The target is 8-oxo-dGTP diphosphatase from Myxococcota, possibly one domain of it: MSEQTRKRTLVVAGLMAQDGRVLITQRRADQALPLQWEFPGGKVESGEAPTAALARELTEEIGVTVEVGRIWEVLFHAYPAFDLVMLVYACRIVSGEPRAVEVADVQWVETTRLHEWDILPADRPLVERLVAEGVP

The starting binder is a nanobody: EVQLVESGGGVVQPGRSLRLSCAASGFTISDYYMHWVRQAPGKGLEWIGWIDYEGDTRYNPSLKSLVTISRDDSTNTLYLQMNSLRAEDTAIYYCARDDNPYDEEPYDYWGKGTLVTVSS

The predicted pose of the binder on its target:
């Protein structure tokens, strides 16, 4: 089967760090992979730049305005039916306080304790890097 | 044609256990996230748990100690084991397929459901 018939899903995620903690969000109960935890973000829509997608998703999900910085990590995860490419950007909150708008919960978590949270499989390599290297 | 058929529902006494089955056809269940979801009378959908293509499971925290999801790849069948059933577990139980967890729609195919009634 050629690569052209296999779907690729492009997502962006924001890495926001403060005092040795990073921000994670819990997926809603009515979403796919319900109640699991992830770094906040979402799909890049057609015609949308990745940094614009991330800013939009963070406003929608947790009510903050961010400065999207440099890319920190690119993750790849092969699901049976599609490939996931995740662009992880370092982000700084410039206004607003994180709150659960379109997510079930929002938490600041010490990087050394991320393994205690039920993190989505695709995000786990980011967790491993954060534990090993600390916040950017 | 993708089909999911649940079975094993019925009337059961409180405190008993019950195992539900979901026979899948038209696809290989080990290639997808497969879910169990229930709907109690007059309530919305409640997610029970999933099993992924590697056999790892995750559960709704409120149900974690009461349920177990498993899969038999040789029969293409998904199972839900429920223990210590209570009246509040009365619901229609559905299995559902999830082909891309990053799509906005959580499930692309559903079974017809099987009714479980917990009644003395």
């Amino acid at each position: 089967m050629s690569e052209q018939t296999r779907k690729r899903t492009l997502v962006v995620a924001g890495l926001m760090a403060q005092d040795g903690r990073v921000l994670i969000t819990q997926r809603r109960a009515d979403q796919a992979l319900p109640l699991q935890w992830e770094f906040p973000g979402g799909k890049v829509e057609s015609g949308e730049a990745p940094t614009a997608a991330l800013a939009r998703e963070l406003t929608e999900e947790i009510g903050v305005t961010v400065e999207v910085g440099r890319i920190w990590e690119v993750l790849f995860h092969a699901y049976p039916a599609f490939d996931l490419v995740m662009l992880v950007y370092a982000c700084r909150i410039v206004s607003g306080e994180p709150r659960a708008v379109e997510v079930a919960d929002v938490q600041w978590v010490e990087t050394t304790r991320l393994h205690e949270w039920d993190i989505l499989p695709a995000d786990r390599p980011l967790v491993e890097r954060l534990v090993a290297e600390g916040v950017p | 044609e993708v089909q999911l058929v649940e079975s094993g529902g019925g009337v059961v006494q409180p405190g008993r256990s019950l195992r539900l089955s979901c026979a899948a056809s038209g696809f290989t269940i080990s290639d997808y996230y497969m879910h169990w979801v229930r709907q109690a009378p007059g309530k919305g959908l409640e997610w029970i748990g999933w099993i992924d293509y590697e056999g790892d499971t995750r559960y709704n925290p409120s149900l974690k100690s009461l349920v177990t999801i498993s899969r038999d790849d040789s029969t293409n069948t998904l199972y839900l084991q429920m223990n210590s059933l209570r009246a509040e577990d009365t619901a229609i139980y559905y299995c559902a397929r999830d082909d891309n967890p990053y799509d906005e729609e959580p499930y692309d195919y559903w079974g017809k459901g099987t009714l479980v009634t917990v009644s003395s």

The site combines a nonpolar surface, around target Leu33, Tyr79, Pro80 and Phe82, with charged residues including target Lys7, Lys43 and Asp118. All three of the nanobody's binding loops (CDRs) reach it. Numbering runs sequentially along each chain, rather than by an antibody scheme.

Every structure and binding outcome here is computed, not measured. Mutations are always in the binder, and each design is built from and compared with the baseline, the best design so far.

## Design 1: Arg58His/Asp99Tyr

In CDR2, Arg58 forms a salt bridge with target Asp118, touches target Gln36 and lies near the like-charged target Arg124. In CDR3, Asp99 grazes target Ala81 and Phe82. Is the Arg58His/Asp99Tyr variant predicted to bind more strongly?

Result: No, it appears comparable. His58 has no lasting contact, Tyr99 rests on target Ala81, and binder Asp103 loses its salt bridge to target Lys7. The added packing may offset the losses.

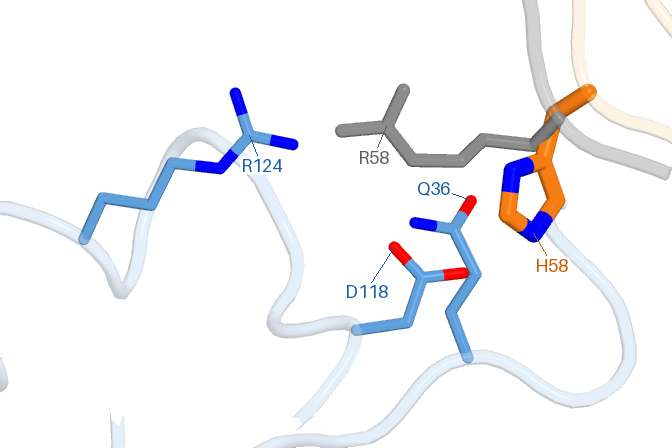
Arg58His (old side chain gray, new orange) with target Gln36, Asp118 and Arg124 (blue). Each close-up shows one of several predicted models, with close polar atoms joined by dashes; the text goes by what most predictions agree on, which may be fewer bonds.

## Design 2: Pro106Ala

Pro106 in CDR3 lies against target Gln31 and Ala32. Does Pro106Ala improve predicted binding?

Result: No, it's roughly neutral. Alanine keeps both contacts, suggesting that the ring is dispensable here.

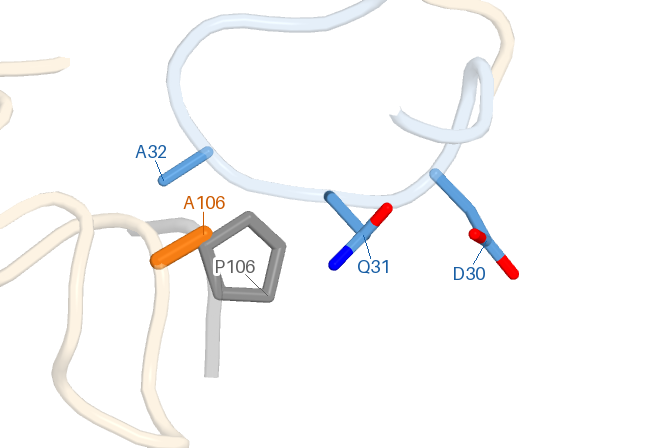
Pro106Ala with target Asp30, Gln31 and Ala32.

## Design 3: Tyr102Arg

Tyr102 in CDR3 nestles among target Val11, Tyr79, Phe82 and Leu84. What would you expect Tyr102Arg to do to binding?

Result: Weaken it, according to the prediction. No reliable bound arrangement emerges. A charged side chain probably suits this nonpolar pocket less than an aromatic ring does.

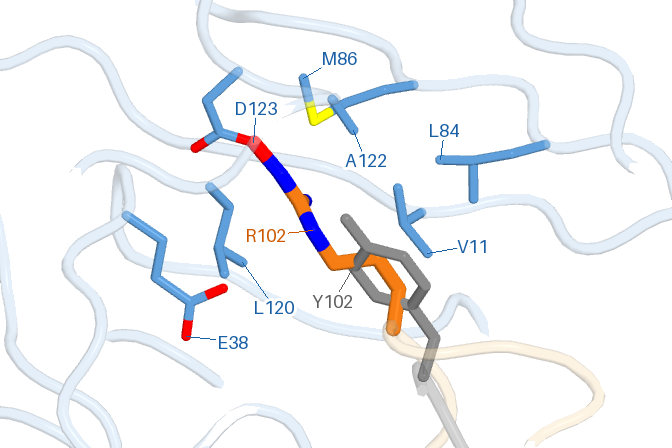
Tyr102Arg with target Val11, Glu38, Leu84 and Met86.

## Design 4: Tyr53Leu/Asn100Phe

Tyr53 in CDR2 hydrogen-bonds to target His77 and touches target Tyr79 and Pro80. Asn100 in CDR3 hydrogen-bonds to target Thr9 and touches target Phe82. Is Tyr53Leu/Asn100Phe predicted to strengthen binding?

Result: No, binding appears weaker, and the binder's placement is uncertain. Neither new side chain can make those hydrogen bonds, so either mutation could be responsible.

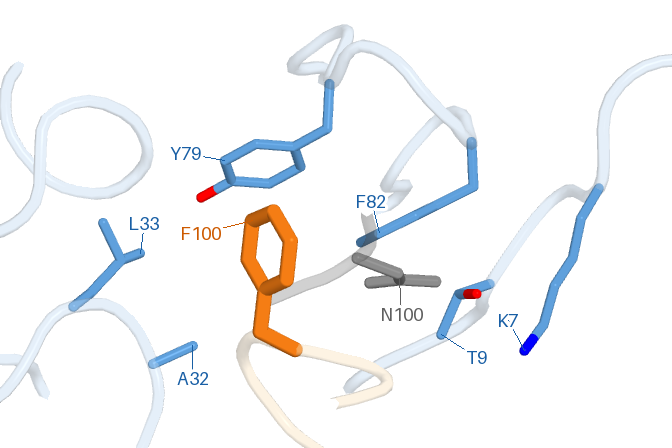
Asn100Phe with target Lys7, Thr9 and Phe82.

## Design 5: Asp98Gly/Pro106Trp

Asp98 in CDR3 only brushes target Ala32 and Leu33, while binder Pro106 meets target Gln31 and Ala32. Does Asp98Gly/Pro106Trp improve modelled binding?

Result: No, it stays about level. Gly98 makes no stable contact, while Trp106 keeps proline's partners and adds target Leu33. Wider contact need not bring a gain.

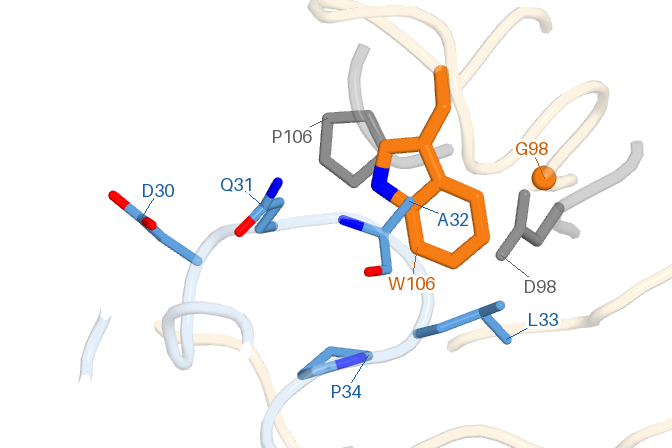
Asp98Gly/Pro106Trp with target Gln31, Ala32 and Leu33.

## Design 6: Asn100Tyr

Binder Asn100 hydrogen-bonds to target Thr9 beside target Phe82. What, if anything, should Asn100Tyr do to binding?

Result: It is predicted to weaken it, and the complex cannot be modelled with confidence. Taken with design 4, this suggests that a bulky ring fits this polar spot poorly.

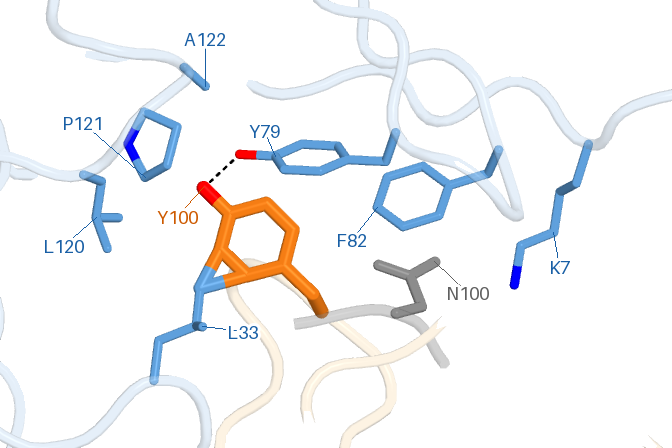
Asn100Tyr with target Lys7, Tyr79 and Phe82.

## Design 7: Asp98Asn

Binder Asp98 sits just within reach of target Ala32 and Leu33. Is the Asp98Asn variant predicted to bind more strongly?

Result: Yes, far more strongly, and it becomes the baseline. Asn98 merely grazes target Ala32, binder Tyr102 loses target Phe82, and binder Asp103 loses its bridge to target Lys7. These contacts do not explain the gain. Removing a charge near a nonpolar surface may help, although glycine also removed it in design 5, perhaps at the cost of a floppier loop.

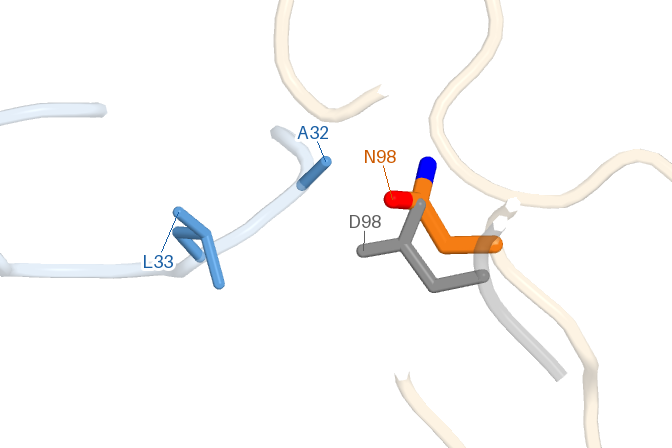
Asp98Asn with target Ala32 and Leu33.

## Design 8: Thr28Ser/Tyr33Phe/Tyr53His

In CDR1, Thr28 has no regular partner and Tyr33 lies on target Leu33 and Tyr79. Binder Tyr53 now touches only target Tyr79 and Pro80. Does Thr28Ser/Tyr33Phe/Tyr53His improve predicted binding?

Result: Yes, greatly, and all three mutations join the baseline. Both new rings keep their predecessors' partners, and Ser28 stays uninvolved. Binder His35, Trp50 and Arg58 gain contact with target Leu33, Pro121 and Gln36 respectively, while binder Pro101 and Tyr102 lose target Tyr79. Smaller rings may let the binder settle better, but no single mutation can be credited.

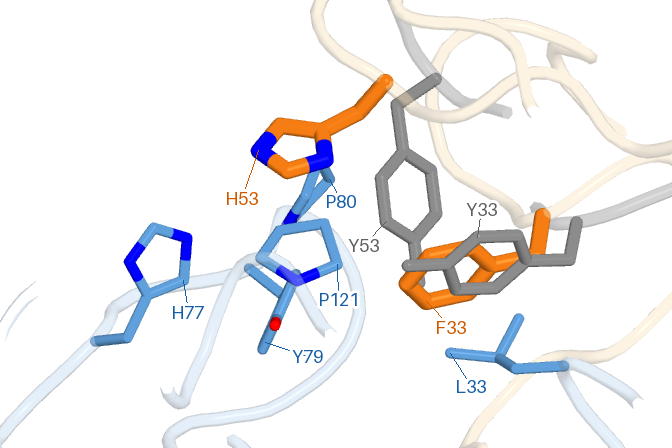
Tyr33Phe/Tyr53His with target Leu33, His77, Tyr79 and Pro80.

## Design 9: Asn100Lys

Binder Asn100 still holds target Thr9 and Phe82. What effect would you expect from Asn100Lys?

Result: Much weaker predicted binding. Lys100 loses the hydrogen bond and presses against target Lys7, where the positive charges probably repel. Other contacts go too, including binder Arg58's bridge to target Asp118.

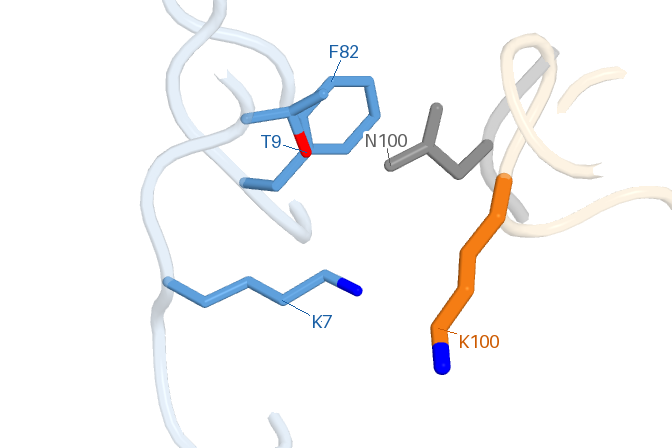
Asn100Lys with target Lys7, Thr9 and Phe82.

## Design 10: Asp99Glu/Asn100Asp

Binder Asp99 skims target Ala81 and Phe82, next to binder Asn100 and its hydrogen bond to target Thr9. Is Asp99Glu/Asn100Asp predicted to strengthen binding?

Result: Yes, and the pair is carried forward. Asp100 keeps asparagine's contacts and adds a salt bridge to target Lys7. Glu99 settles on target Ala81, and binder Asn98 on target Ala32. A preference for a small, ideally negative, hydrogen-bond acceptor would fit every variant at position 100, though Glu99 may share the credit.

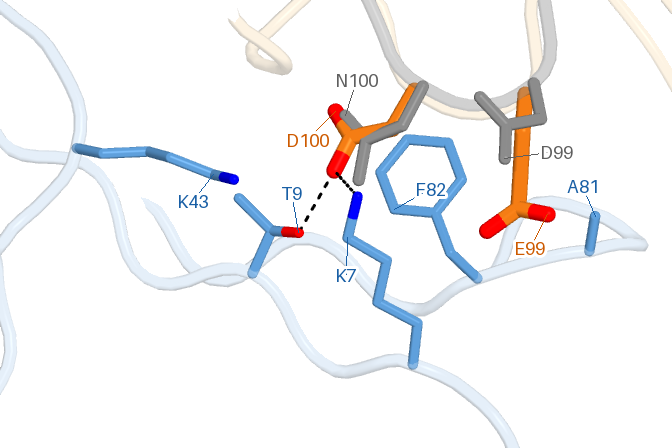
Asp99Glu/Asn100Asp with target Lys7, Thr9, Ala81 and Phe82.

## Design 11: Trp50Met/Pro106Val

Trp50 in CDR2 spans target Leu33, Gln36 and Pro121, and binder Pro106 touches target Gln31 and Ala32. Does Trp50Met/Pro106Val improve computed binding?

Result: No, it makes it far worse. Val106 keeps proline's contacts, but Met50 reaches only target Leu33, which binder His35 loses. Binder Pro61 picks up target Leu35. Losing the broad tryptophan ring is the likelier cause, though valine may contribute.

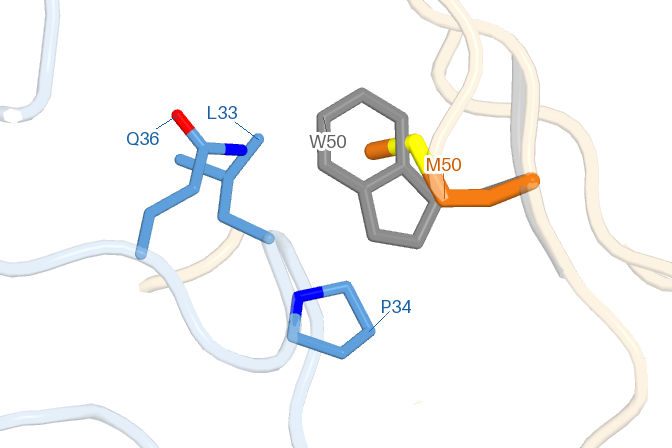
Trp50Met, with the baseline overlaid, near target Leu33, Pro34 and Gln36.

## Design 12: Asp31Phe/Phe33Leu/His53Glu

Asp31 in CDR1 touches target Pro80. Binder Phe33 and His53 share target Tyr79, and also meet target Leu33 and Pro80 respectively. What should Asp31Phe/Phe33Leu/His53Glu do to binding?

Result: It is predicted to weaken it sharply. Binder positions 33 and 53 both lose target Tyr79, and Phe31 only grazes target Pro80. Rings may be needed to cover this surface, though the three effects cannot be separated. A new bridge from binder Asp100 to target Lys43 does not compensate.

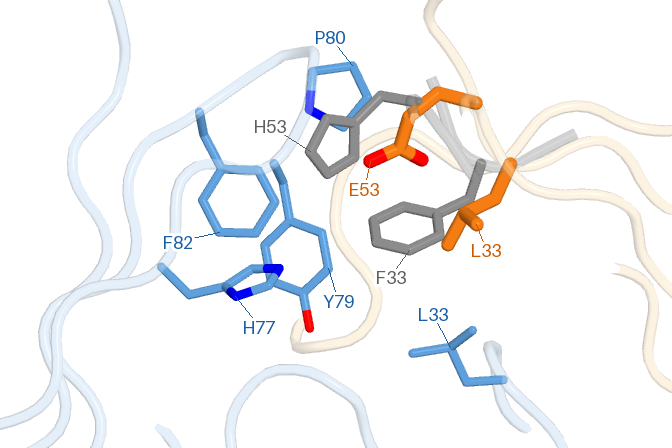
Phe33Leu/His53Glu with target Leu33, Tyr79 and Pro80.

## Design 13: Phe33Tyr/Arg58Lys/Pro101Ile

Binder Phe33 covers target Leu33 and Tyr79, and binder Arg58 meets target Gln36 and Asp118. Pro101 in CDR3 touches target Leu33 and Phe82, with a backbone hydrogen bond to target Arg27. Is the Phe33Tyr/Arg58Lys/Pro101Ile variant predicted to bind more strongly?

Result: No, it appears similar, so the baseline stands. Lys58 keeps the salt bridge, Ile101 keeps the backbone bond, and Tyr33 and Ile101 pack more widely. Packing lost at binder Asp31, His35, Trp47 and position 58 may cancel those gains.

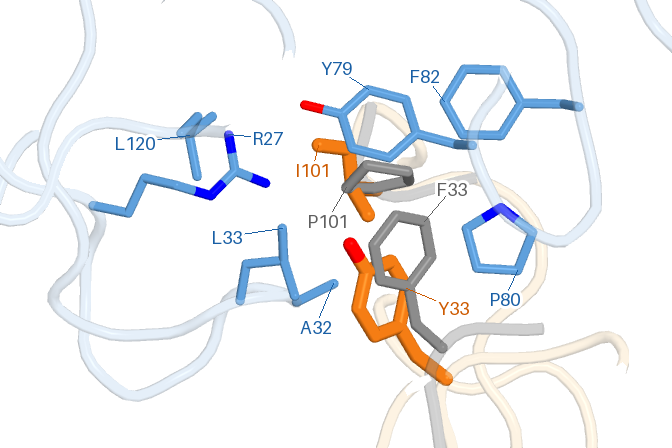
Phe33Tyr/Pro101Ile with target Arg27, Leu33, Tyr79 and Phe82.

## Design 14: Pro106Leu

Binder Pro106 rests on target Gln31 and Ala32. Does Pro106Leu improve predicted binding?

Result: No, it makes it worse. Leu106 only brushes target Asp30, and binder Pro101 loses its bond to target Arg27, although binder Arg58 gains hydrogen bonds. The loop may shift. Size alone is an unlikely explanation, since tryptophan was tolerated in design 5.

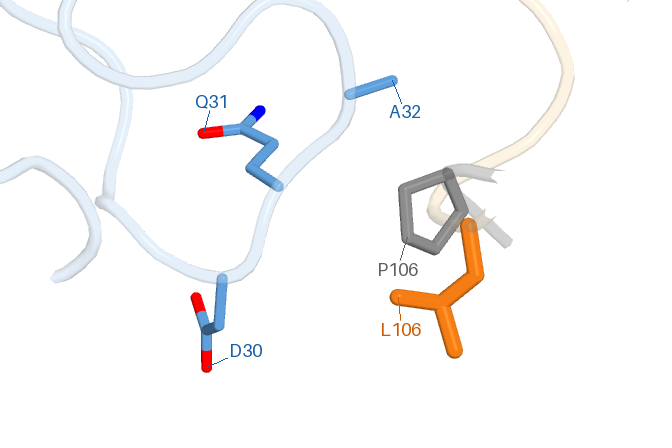
Pro106Leu with target Asp30, Gln31 and Ala32.

## Design 15: Asp103Tyr

In this baseline, Asp103 in CDR3 forms salt bridges with target Lys7 and Lys43. How would you expect Asp103Tyr to affect binding?

Result: Modelled binding weakens. Tyr103 leans on target Lys43, but both bridges vanish, and binder Asp100 no longer packs against target Lys7. These lysines probably favor a negative partner.

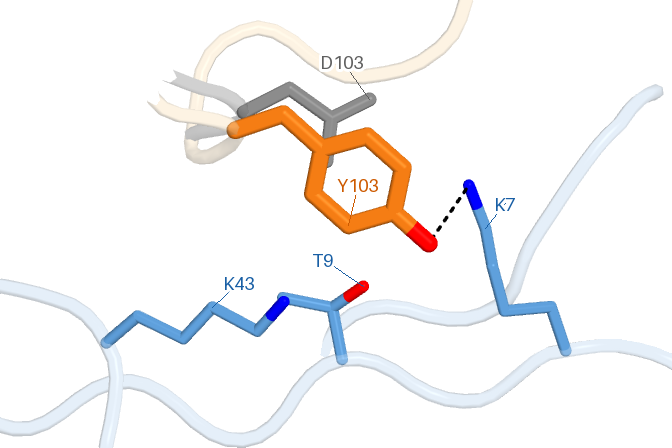
Asp103Tyr with target Lys7, Thr9 and Lys43.

## Design 16: Pro106Ala/Tyr107Asp

Binder Pro106 contacts target Gln31 and Ala32, while its CDR3 neighbor Tyr107 lightly touches target Gln31 and Pro34. Is Pro106Ala/Tyr107Asp predicted to strengthen binding?

Result: No, binding appears far weaker. Ala106 now just grazes target Lys7, Asp107 has no consistent partner, and binder Asn98 and Glu99 lose their packing, though other CDR3 contacts form. Pro106Ala was neutral on an earlier baseline, so suspicion falls on losing Tyr107, which may support the loop's shape.

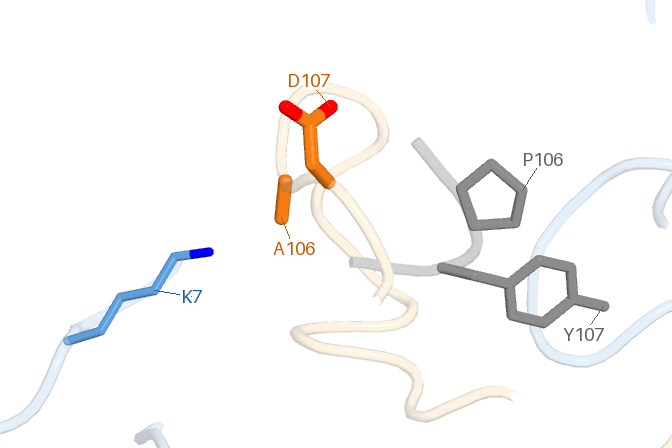
Pro106Ala/Tyr107Asp, with the baseline overlaid, near target Lys7.

## Design 17: Trp50Ser

Binder Trp50 lies across target Leu33, Gln36 and Pro121. Does Trp50Ser improve predicted binding?

Result: No, it makes it much worse. Ser50 holds none of those contacts. As with methionine, the likely problem is the loss of a large, flat packing surface.

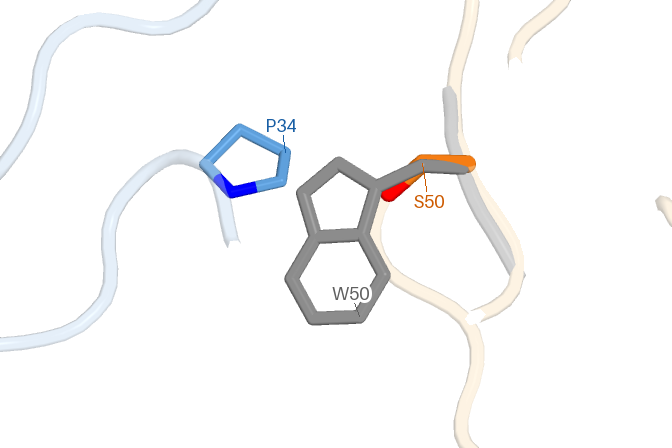
Trp50Ser, with the baseline overlaid, near target Pro34.

## What this target wants

The best design overall is design 10, carrying Thr28Ser/Tyr33Phe/Tyr53His/Asp98Asn/Asp99Glu/Asn100Asp: EVQLVESGGGVVQPGRSLRLSCAASGFSISDYFMHWVRQAPGKGLEWIGWIDHEGDTRYNPSLKSLVTISRDDSTNTLYLQMNSLRAEDTAIYYCARNEDPYDEEPYDYWGKGTLVTVSS

It is predicted to bind far better than the starting nanobody, with a confidently modelled interface.

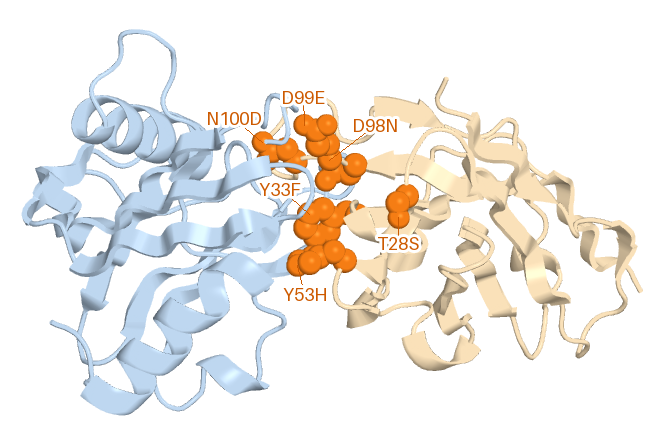
The final complex, with the target pale blue, the binder pale orange and the mutated side chains as orange spheres.

The predictions favor rings over the surface around target Leu33, Tyr79 and Pro80, supplied by binder Phe33, His53 and especially Trp50. Nearby, framework Trp47 covers target Pro34 and Leu35. In CDR3, they favor neutral Asn98, small acidic side chains at 100 and 103 facing the target's lysines, and Tyr102 against target Val11 and Leu84. Binder position 101 offers a backbone bond to target Arg27 as either proline or isoleucine. Position 58 appears fairly tolerant, and 106 only selectively so.

The same predictions argue against shrinking binder Trp50, placing a positive charge at 100 or 102, or putting an aromatic ring at 100 or 103. Less directly, they also discourage removing the rings at 33, 53 and 107.